Nanobody design against a bacterial DUF302 domain-containing protein

The target, a bacterial DUF302 domain-containing protein: MRPEDCPRGPQKGTSLFYIVESSKSFYEACFDLDPVIQRLGFVILHTYDFSEILSRKGIGLDEECQVFEICNYRYAEKMLATDMQLSLTMPWRISIFTENGATKISLARPSTMLAELGENAELSRIASEIEAKMVMIVDETR

The starting nanobody, numbered sequentially along its chain: QVQLVETGGGLVQPGGSLRLSCTASGFTFSENWMTWYRQAPGKQRELVAVITGFTKKTNYTDSVRGRFTISRDNTKNMVYLQMNSLKPEDTAVYYCNVYLSSSWGQGTQVTVSS

The predicted pose of the binder on its target:
């Protein structure tokens, strides 16, 4: 692996995801995430507590998992004004979950989805900017 | 619109107990995490306790763990905070809220002094 191919932070990152481990408890990470999202220009549109969702259906989950759907309205408007099929890449998602007693904070990379849909220089720039801010959100919450 | 009304505060001696109540409306109560925060004069508001919606799992800040108990009644849209073994350091205005809400009630004053 060449040095410029190393992601910032933990070795758990992939081309699809950026994942870091946190020493915070699951609840502490969830509560610390919200103000960081807002400071970096995003809003939370909706959340999914999968432990609650599954439990309502009689399905046990041994871990905690909270998914945050986040949005920045200016970025969303720019993407949809360019191509409505980009609605399939939104809203952007951050997940906090537990795994073997550790809290993980993660994002799905916007840049990977846009690479699959073809090249547009302005969209690539927007996706990179969104992703950089999402990485900052995850790193500052860690 | 989220509306929150806290009650049950008062003046107590160290070692005493109080039970706070919160009436909540304007959202689907049973689906949301409910919280208690407190704010002492000159300090930032701090999380005290959280309770999840359906599963009613609880978590507490370390300074109150073992002394405070959060609970909820999903049929009455009520959240409670039972506070035992109160200390002067617990003196604050106490607020309930929905996780992620920026709407706040007036809170209820708890004062612990001899």
């Amino acid at each position: 692996m060449r040095p410029e191919d190393c992601p910032r932070g933990p070795q758990k990152g992939t081309s699809l995801f950026y994942i870091v481990e946190s020493s915070k408890s699951f609840y502490e990470a969830c509560f610390d995430l919200d103000p960081v999202i807002q400071r970096l220009g995003f809003v939370i549109l909706h959340t999914y507590d999968f432990s609650e969702i599954l439990s309502r259906k009689g399905i046990g989950l041994d871990e905690e998992c909270q998914v945050f759907e986040i949005c920045n309205y200016r970025y969303a408007e720019k993407m949809l004004a360019t191509d409505m099929q980009l609605s399939l890449t939104m809203p952007w998602r951050i997940s906090i979950f537990t795994e073997n007693g550790a809290t993980k904070i993660s994002l799905a990379r916007p840049s990977t989805m846009l690479a699959e849909l073809g090249e547009n220089a302005e969209l690539s720039r927007i996706a990179s900017e969104i992703e950089a801010k999402m990485v900052m959100i995850v790193d500052e919450t860690r | 619109q989220v509306q929150l009304v806290e009650t049950g505060g008062g003046l107590v001696q160290p070692g005493g107990s109080l039970r706070l109540s919160c009436t909540a409306s304007g959202f689907t109560f049973s689906e949301n995490w409910m919280t208690w925060y407190r704010q002492a004069p000159g300090k930032q508001r701090e999380l005290v306790a959280v309770i999840t919606g359906f599963t009613k799992k609880t978590n507490y800040t370390d300074s109150v763990r073992g002394r405070f108990t959060i609970s909820r009644d999903n049929t009455k849209n009520m959240v409670y905070l039972q506070m035992n073994s109160l200390k002067p350091e617990d003196t604050a205005v106490y607020y309930c809220n929905v996780y992620l809400s920026s709407s706040w009630g007036q809170g209820t004053q708890v004062t612990v002094s001899s």

Every structure and effect described here comes from computer prediction rather than measurement.

Problem: Binder T55, in CDR2, hydrogen-bonds to E52 on a target helix. Does T55->R strengthen binding?

Solution: Yes, predicted binding strengthens, and this design becomes the template. Arginine keeps the backbone hydrogen bond and forms salt bridges with target E52 and E64. This acidic patch probably welcomes a nearby positive charge.

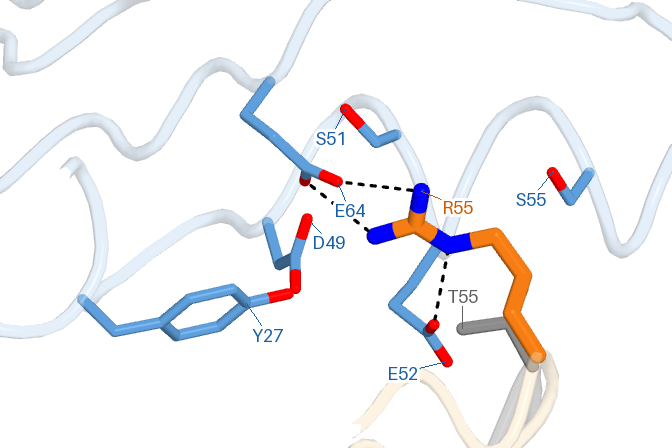
T55->R near target D49, E52 and E64, with the old side chain gray, the new one orange and target residues blue. Each close-up shows one of several predicted models, with close polar atoms joined by dashes; only those that persist from model to model count as bonds in the text.

Problem: Binder F54, in CDR2, rests against target S55 and R56. Comment on whether F54->A favours or disfavours binding.

Solution: It disfavours predicted binding. Alanine keeps a backbone hydrogen bond to target E52 but loses the ring's packing, which likely explains the drop.

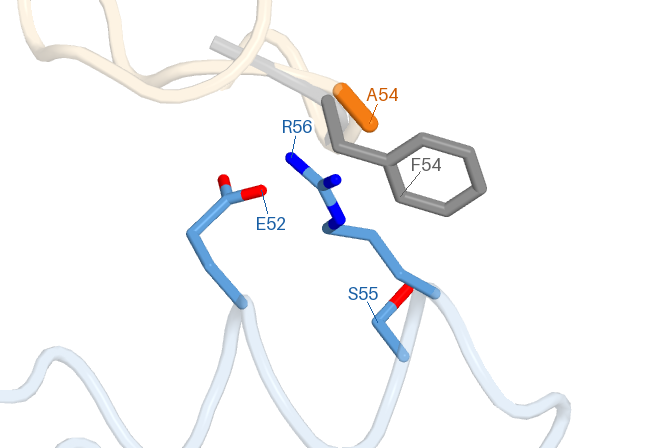
F54->A beside target E52, S55 and R56.

Problem: I need a binder at least as good as the template. Does F54->D/R55->T, replacing that ring and the arginine bridging target E52 and E64, clear the bar?

Solution: No, it is predicted to fall far short. D54 puts negative charge beside target E52, and T55 makes no lasting contact. Repulsion, lost packing and lost salt bridges may all contribute.

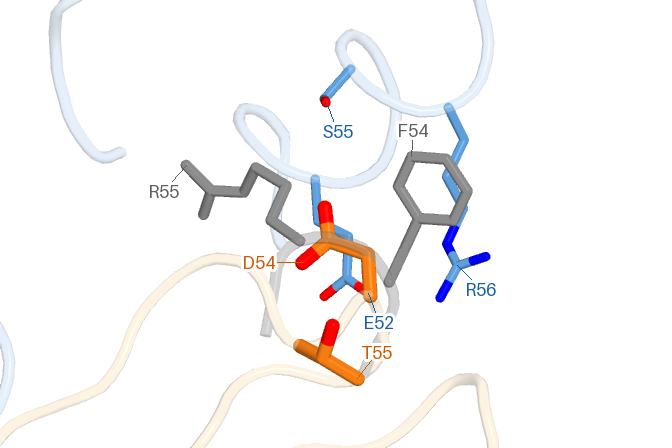
F54->D/R55->T near target E52, S55 and R56, with the old binder laid onto the new pose.

Problem: Binder S30, in CDR1, grazes target R56, while T52, in CDR2, touches target Y27 and hydrogen-bonds to E52. Does S30->D/T52->K strengthen binding?

Solution: Yes, modelled binding strengthens, and both mutations enter the template. D30 makes a backbone hydrogen bond to target R56, and K52 forms salt bridges with D49 and E64 on the target's strands. Both suit the local charges, so either could be responsible.

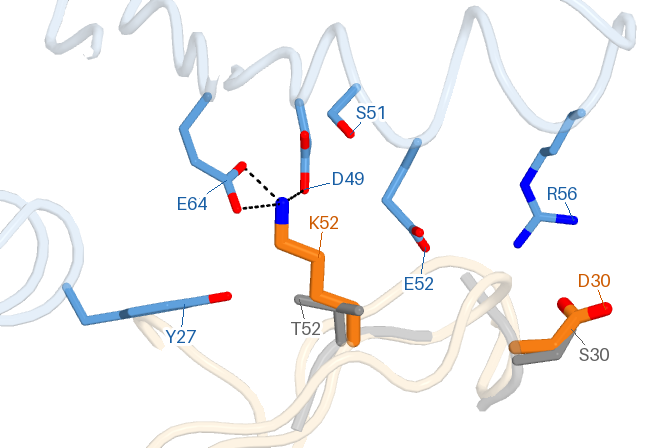
S30->D/T52->K with target D49, R56 and E64.

Problem: Binder K57, in CDR2, forms a salt bridge with target E64, and L100, in CDR3, contacts target D34 and I44. Does K57->N/L100->F favour or disfavour binding?

Solution: It disfavours computed binding. F100 additionally reaches target T47 and F68, but neutral N57 only brushes Y27 and E64. The lost salt bridge may outweigh the added packing.

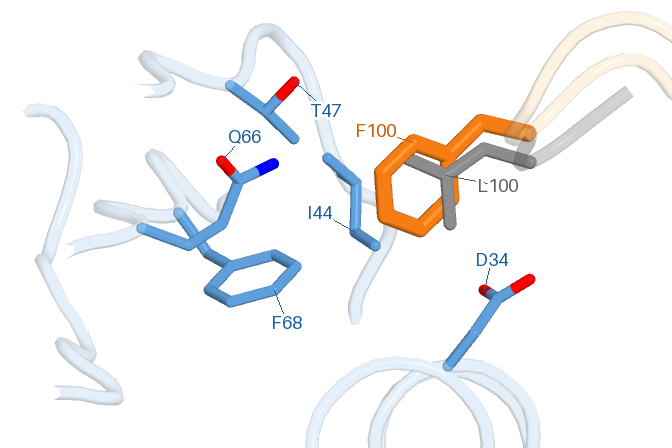
L100->F among target D34, I44, T47 and F68.

Problem: Binder G53, in CDR2, hydrogen-bonds to target E52 through its backbone. Is the G53->I design at least as good as the template?

Solution: No, it is predicted to be much weaker. I53 keeps that bond, but binder R55 loses its own backbone bond to E52. The loop may need glycine's flexibility, although the contacts hardly explain so large a drop.

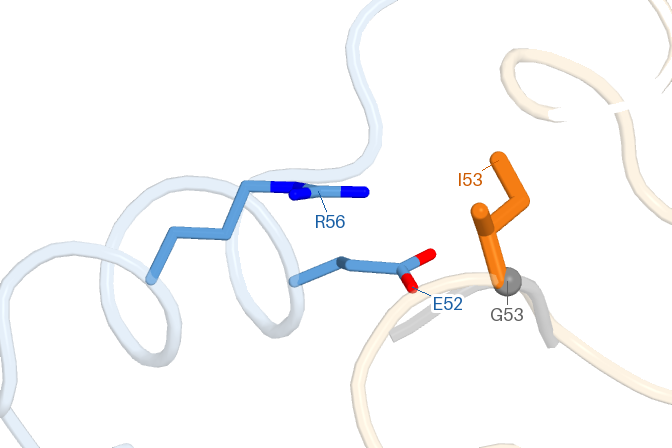
G53->I near target E52 and R56.

Problem: Binder T28, in CDR1, has no stable contact with the target. Does T28->I strengthen binding?

Solution: No, predicted binding stays about the same, and the template keeps threonine. Isoleucine also makes no lasting contact, so this position probably matters little.

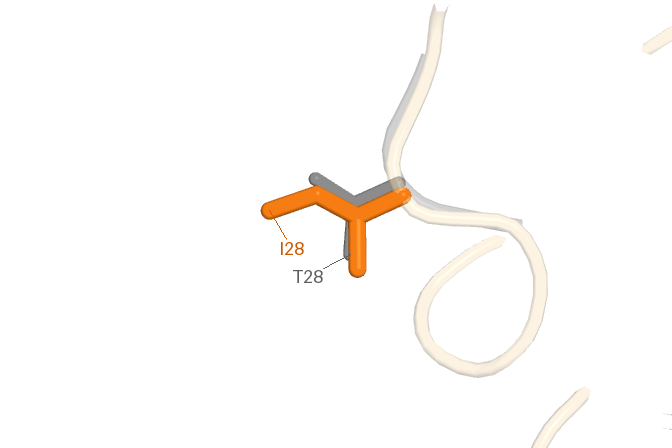
T28->I, with no target residue close enough to draw.

Problem: Binder R55 now touches target S55 and makes a backbone bond to E52. Binder Y99, in CDR3, packs against target C30, F31 and F68 and hydrogen-bonds to the C30 backbone. Comment on how R55->K/Y99->L affects binding.

Solution: It strongly disfavours predicted binding. K55 preserves arginine's contacts, whereas L99 touches only target F31. Losing tyrosine's ring and hydroxyl is the likelier cause, though neither mutation is tested alone.

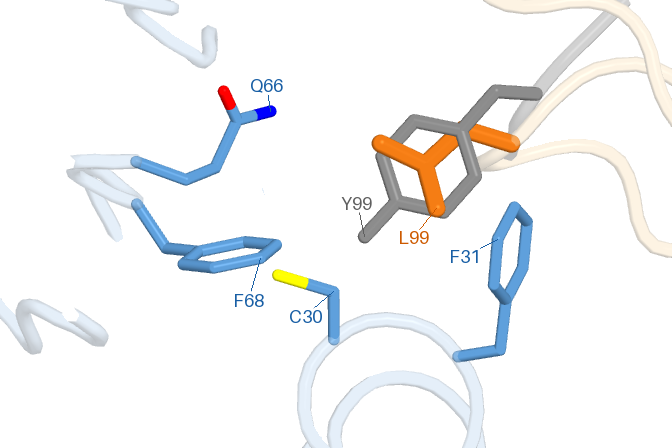
Y99->L beside target C30, F31 and F68.

Problem: Binder W33, in CDR1, lies against target F26, Y27, C30, F31 and Q66 and hydrogen-bonds to D49. Binder N59, in CDR2, touches Y27. Does W33->H/N59->D at least match the template?

Solution: No, it falls far short, and the prediction cannot place the binder reliably. Histidine may be too small for this aromatic patch, and aspartate may suit the acidic neighbourhood poorly.

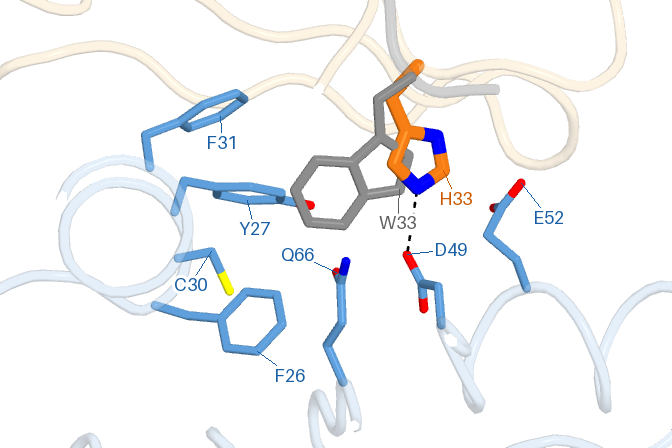
W33->H with target F26, Y27, F31 and D49.

Problem: Binder K57 pairs with target E64. Does K57->Y strengthen binding?

Solution: No, modelled binding gets weaker. Tyrosine only skims target Y27 and E64. This single mutation suggests that the salt bridge is worth more than a ring here.

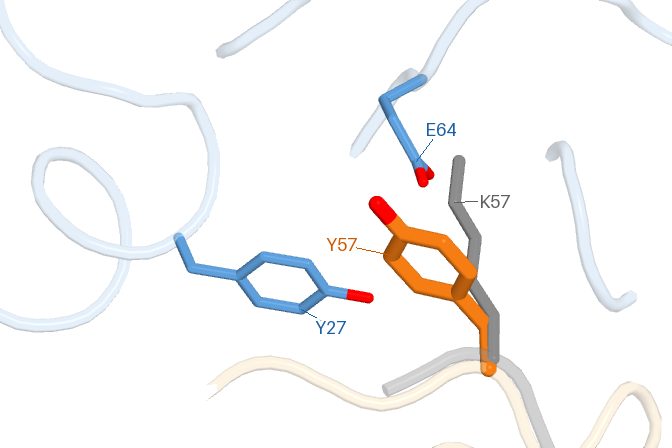
K57->Y near target Y27 and E64.

Problem: Binder R55 bonds through its backbone to target E52, and K57 bridges to E64. Does R55->P/K57->F favour or disfavour binding?

Solution: It heavily disfavours computed binding. Proline has no backbone NH to donate, and both it and binder G53 lose their bonds to target E52. F57 merely grazes Y27. A distorted loop probably compounds the missing salt bridge.

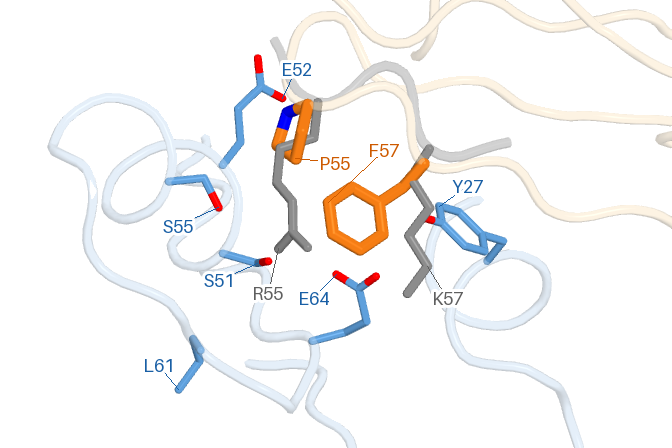
R55->P/K57->F near target Y27, E52, S55 and E64.

Problem: Binder R55 touches target S55, and L100 touches target D34 and I44. I need to equal the template. Does R55->G/L100->G manage that?

Solution: No, it is predicted to fall well below. G55 retains only the backbone bond to target E52, and G100 loses steady contact. Lost packing and looser loops are plausible causes.

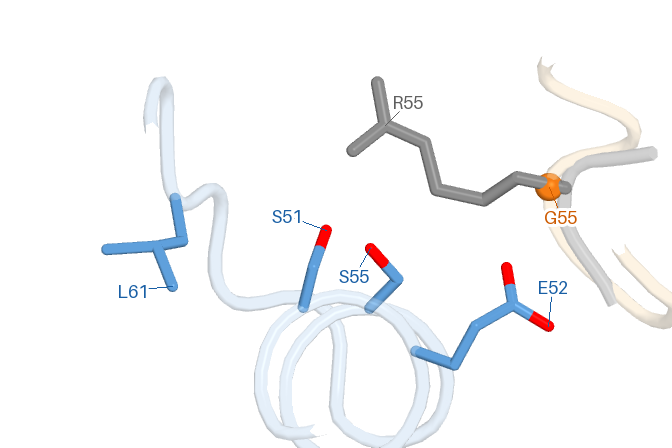
R55->G beside target S51, E52 and S55.

Problem: Binder K52 bridges to target D49 and E64, while R55 contacts target E52 and S55. Does K52->R/R55->T strengthen binding?

Solution: Yes, predicted binding strengthens, giving a new template. R52 keeps both salt bridges, and T55 packs against target E52 with an added hydrogen bond. With position 52 supplying positive charge, position 55 may no longer need to, though the two effects cannot be separated.

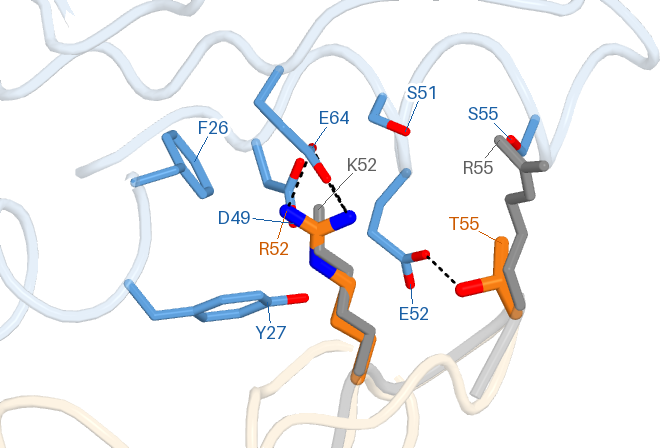
K52->R/R55->T with target D49, E52 and E64.

Problem: Binder R52 pairs with target D49 and E64, and Y99 covers target C30, F31 and F68. Comment on whether R52->T/Y99->G favours binding.

Solution: It strongly disfavours predicted binding, and no dependable pose emerges. Earlier designs dock with threonine at 52, which casts suspicion on the missing tyrosine, but the lost salt bridges may matter too.

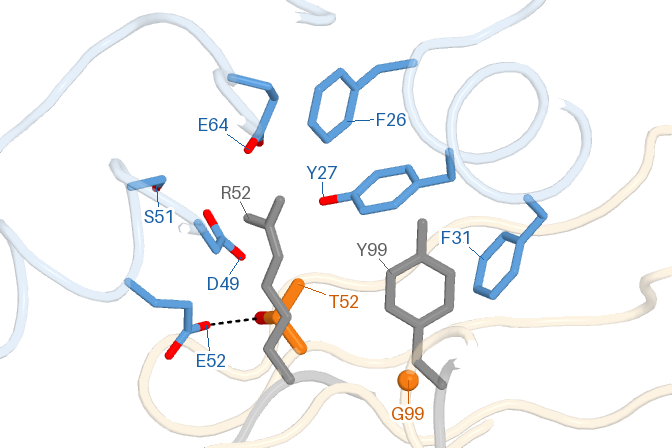
R52->T/Y99->G near target F31, D49 and E64.

Problem: Binder F54 lies against target S55 and R56, and K57 pairs with target E64. Does F54->K/K57->R do at least as well as the template?

Solution: No, it is predicted to fall short. R57 keeps the salt bridge and hydrogen-bonds to target S51. However, K54 brings positive charge close to target R56, and binder D30 loses its bond there, so repulsion is a likely cause.

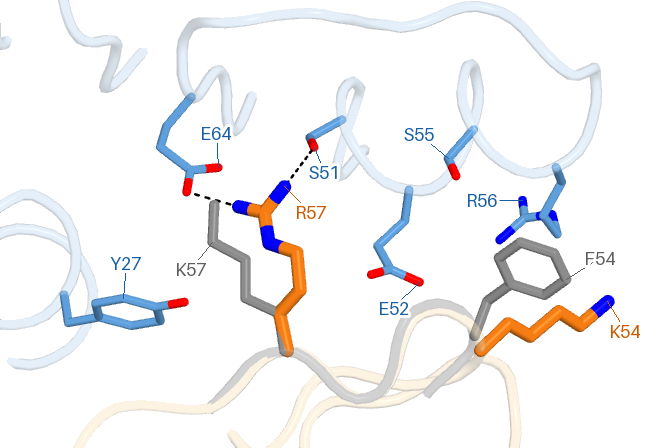
F54->K/K57->R near target S51, R56 and E64.

Problem: Binder D30 makes a backbone bond to target R56, and R52 bridges to target D49 and E64. Does D30->Y/R52->Y strengthen binding?

Solution: No, computed binding gets far weaker, and the binder's placement is uncertain. Two bulky, neutral rings probably sacrifice charge pairing and may crowd the interface.

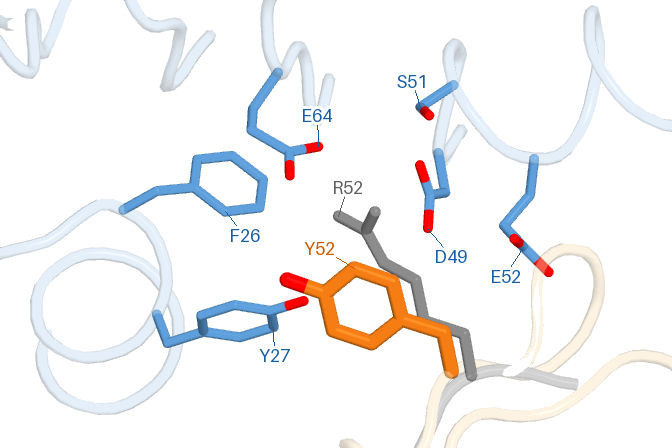
R52->Y near target D49, E52 and E64, with the variant laid onto the earlier design's pose.

The best design carries S30->D/T52->R relative to the start, with threonine restored at 55. Its interface is confidently modelled, and its predicted binding is far better than the starting nanobody's.

Its sequence: QVQLVETGGGLVQPGGSLRLSCTASGFTFDENWMTWYRQAPGKQRELVAVIRGFTKKTNYTDSVRGRFTISRDNTKNMVYLQMNSLKPEDTAVYYCNVYLSSSWGQGTQVTVSS

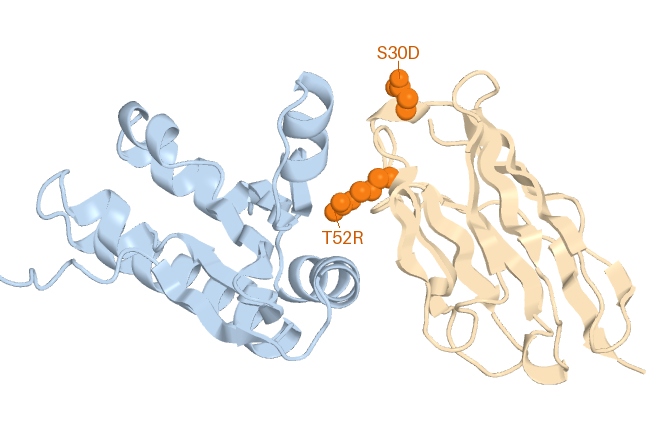
The final complex, with the target pale blue, the binder pale orange and side chains that differ from the start as orange spheres.

For this target, the predictions favour large aromatics at binder W33 and Y99, covering the patch around target C30 and F31, with L100 packing alongside. They favour positive side chains at binder 52 and 57, facing target D49 and E64. Between those positions, binder G53, the F54 ring and T55 present the CDR2 loop to the helix bearing target E52, while binder D30 meets target R56. Much of this evidence comes from paired mutations, but it argues against shrinking the aromatics, neutralising 52 or 57, or placing either charge at 54, a branched residue at 53 or proline at 55.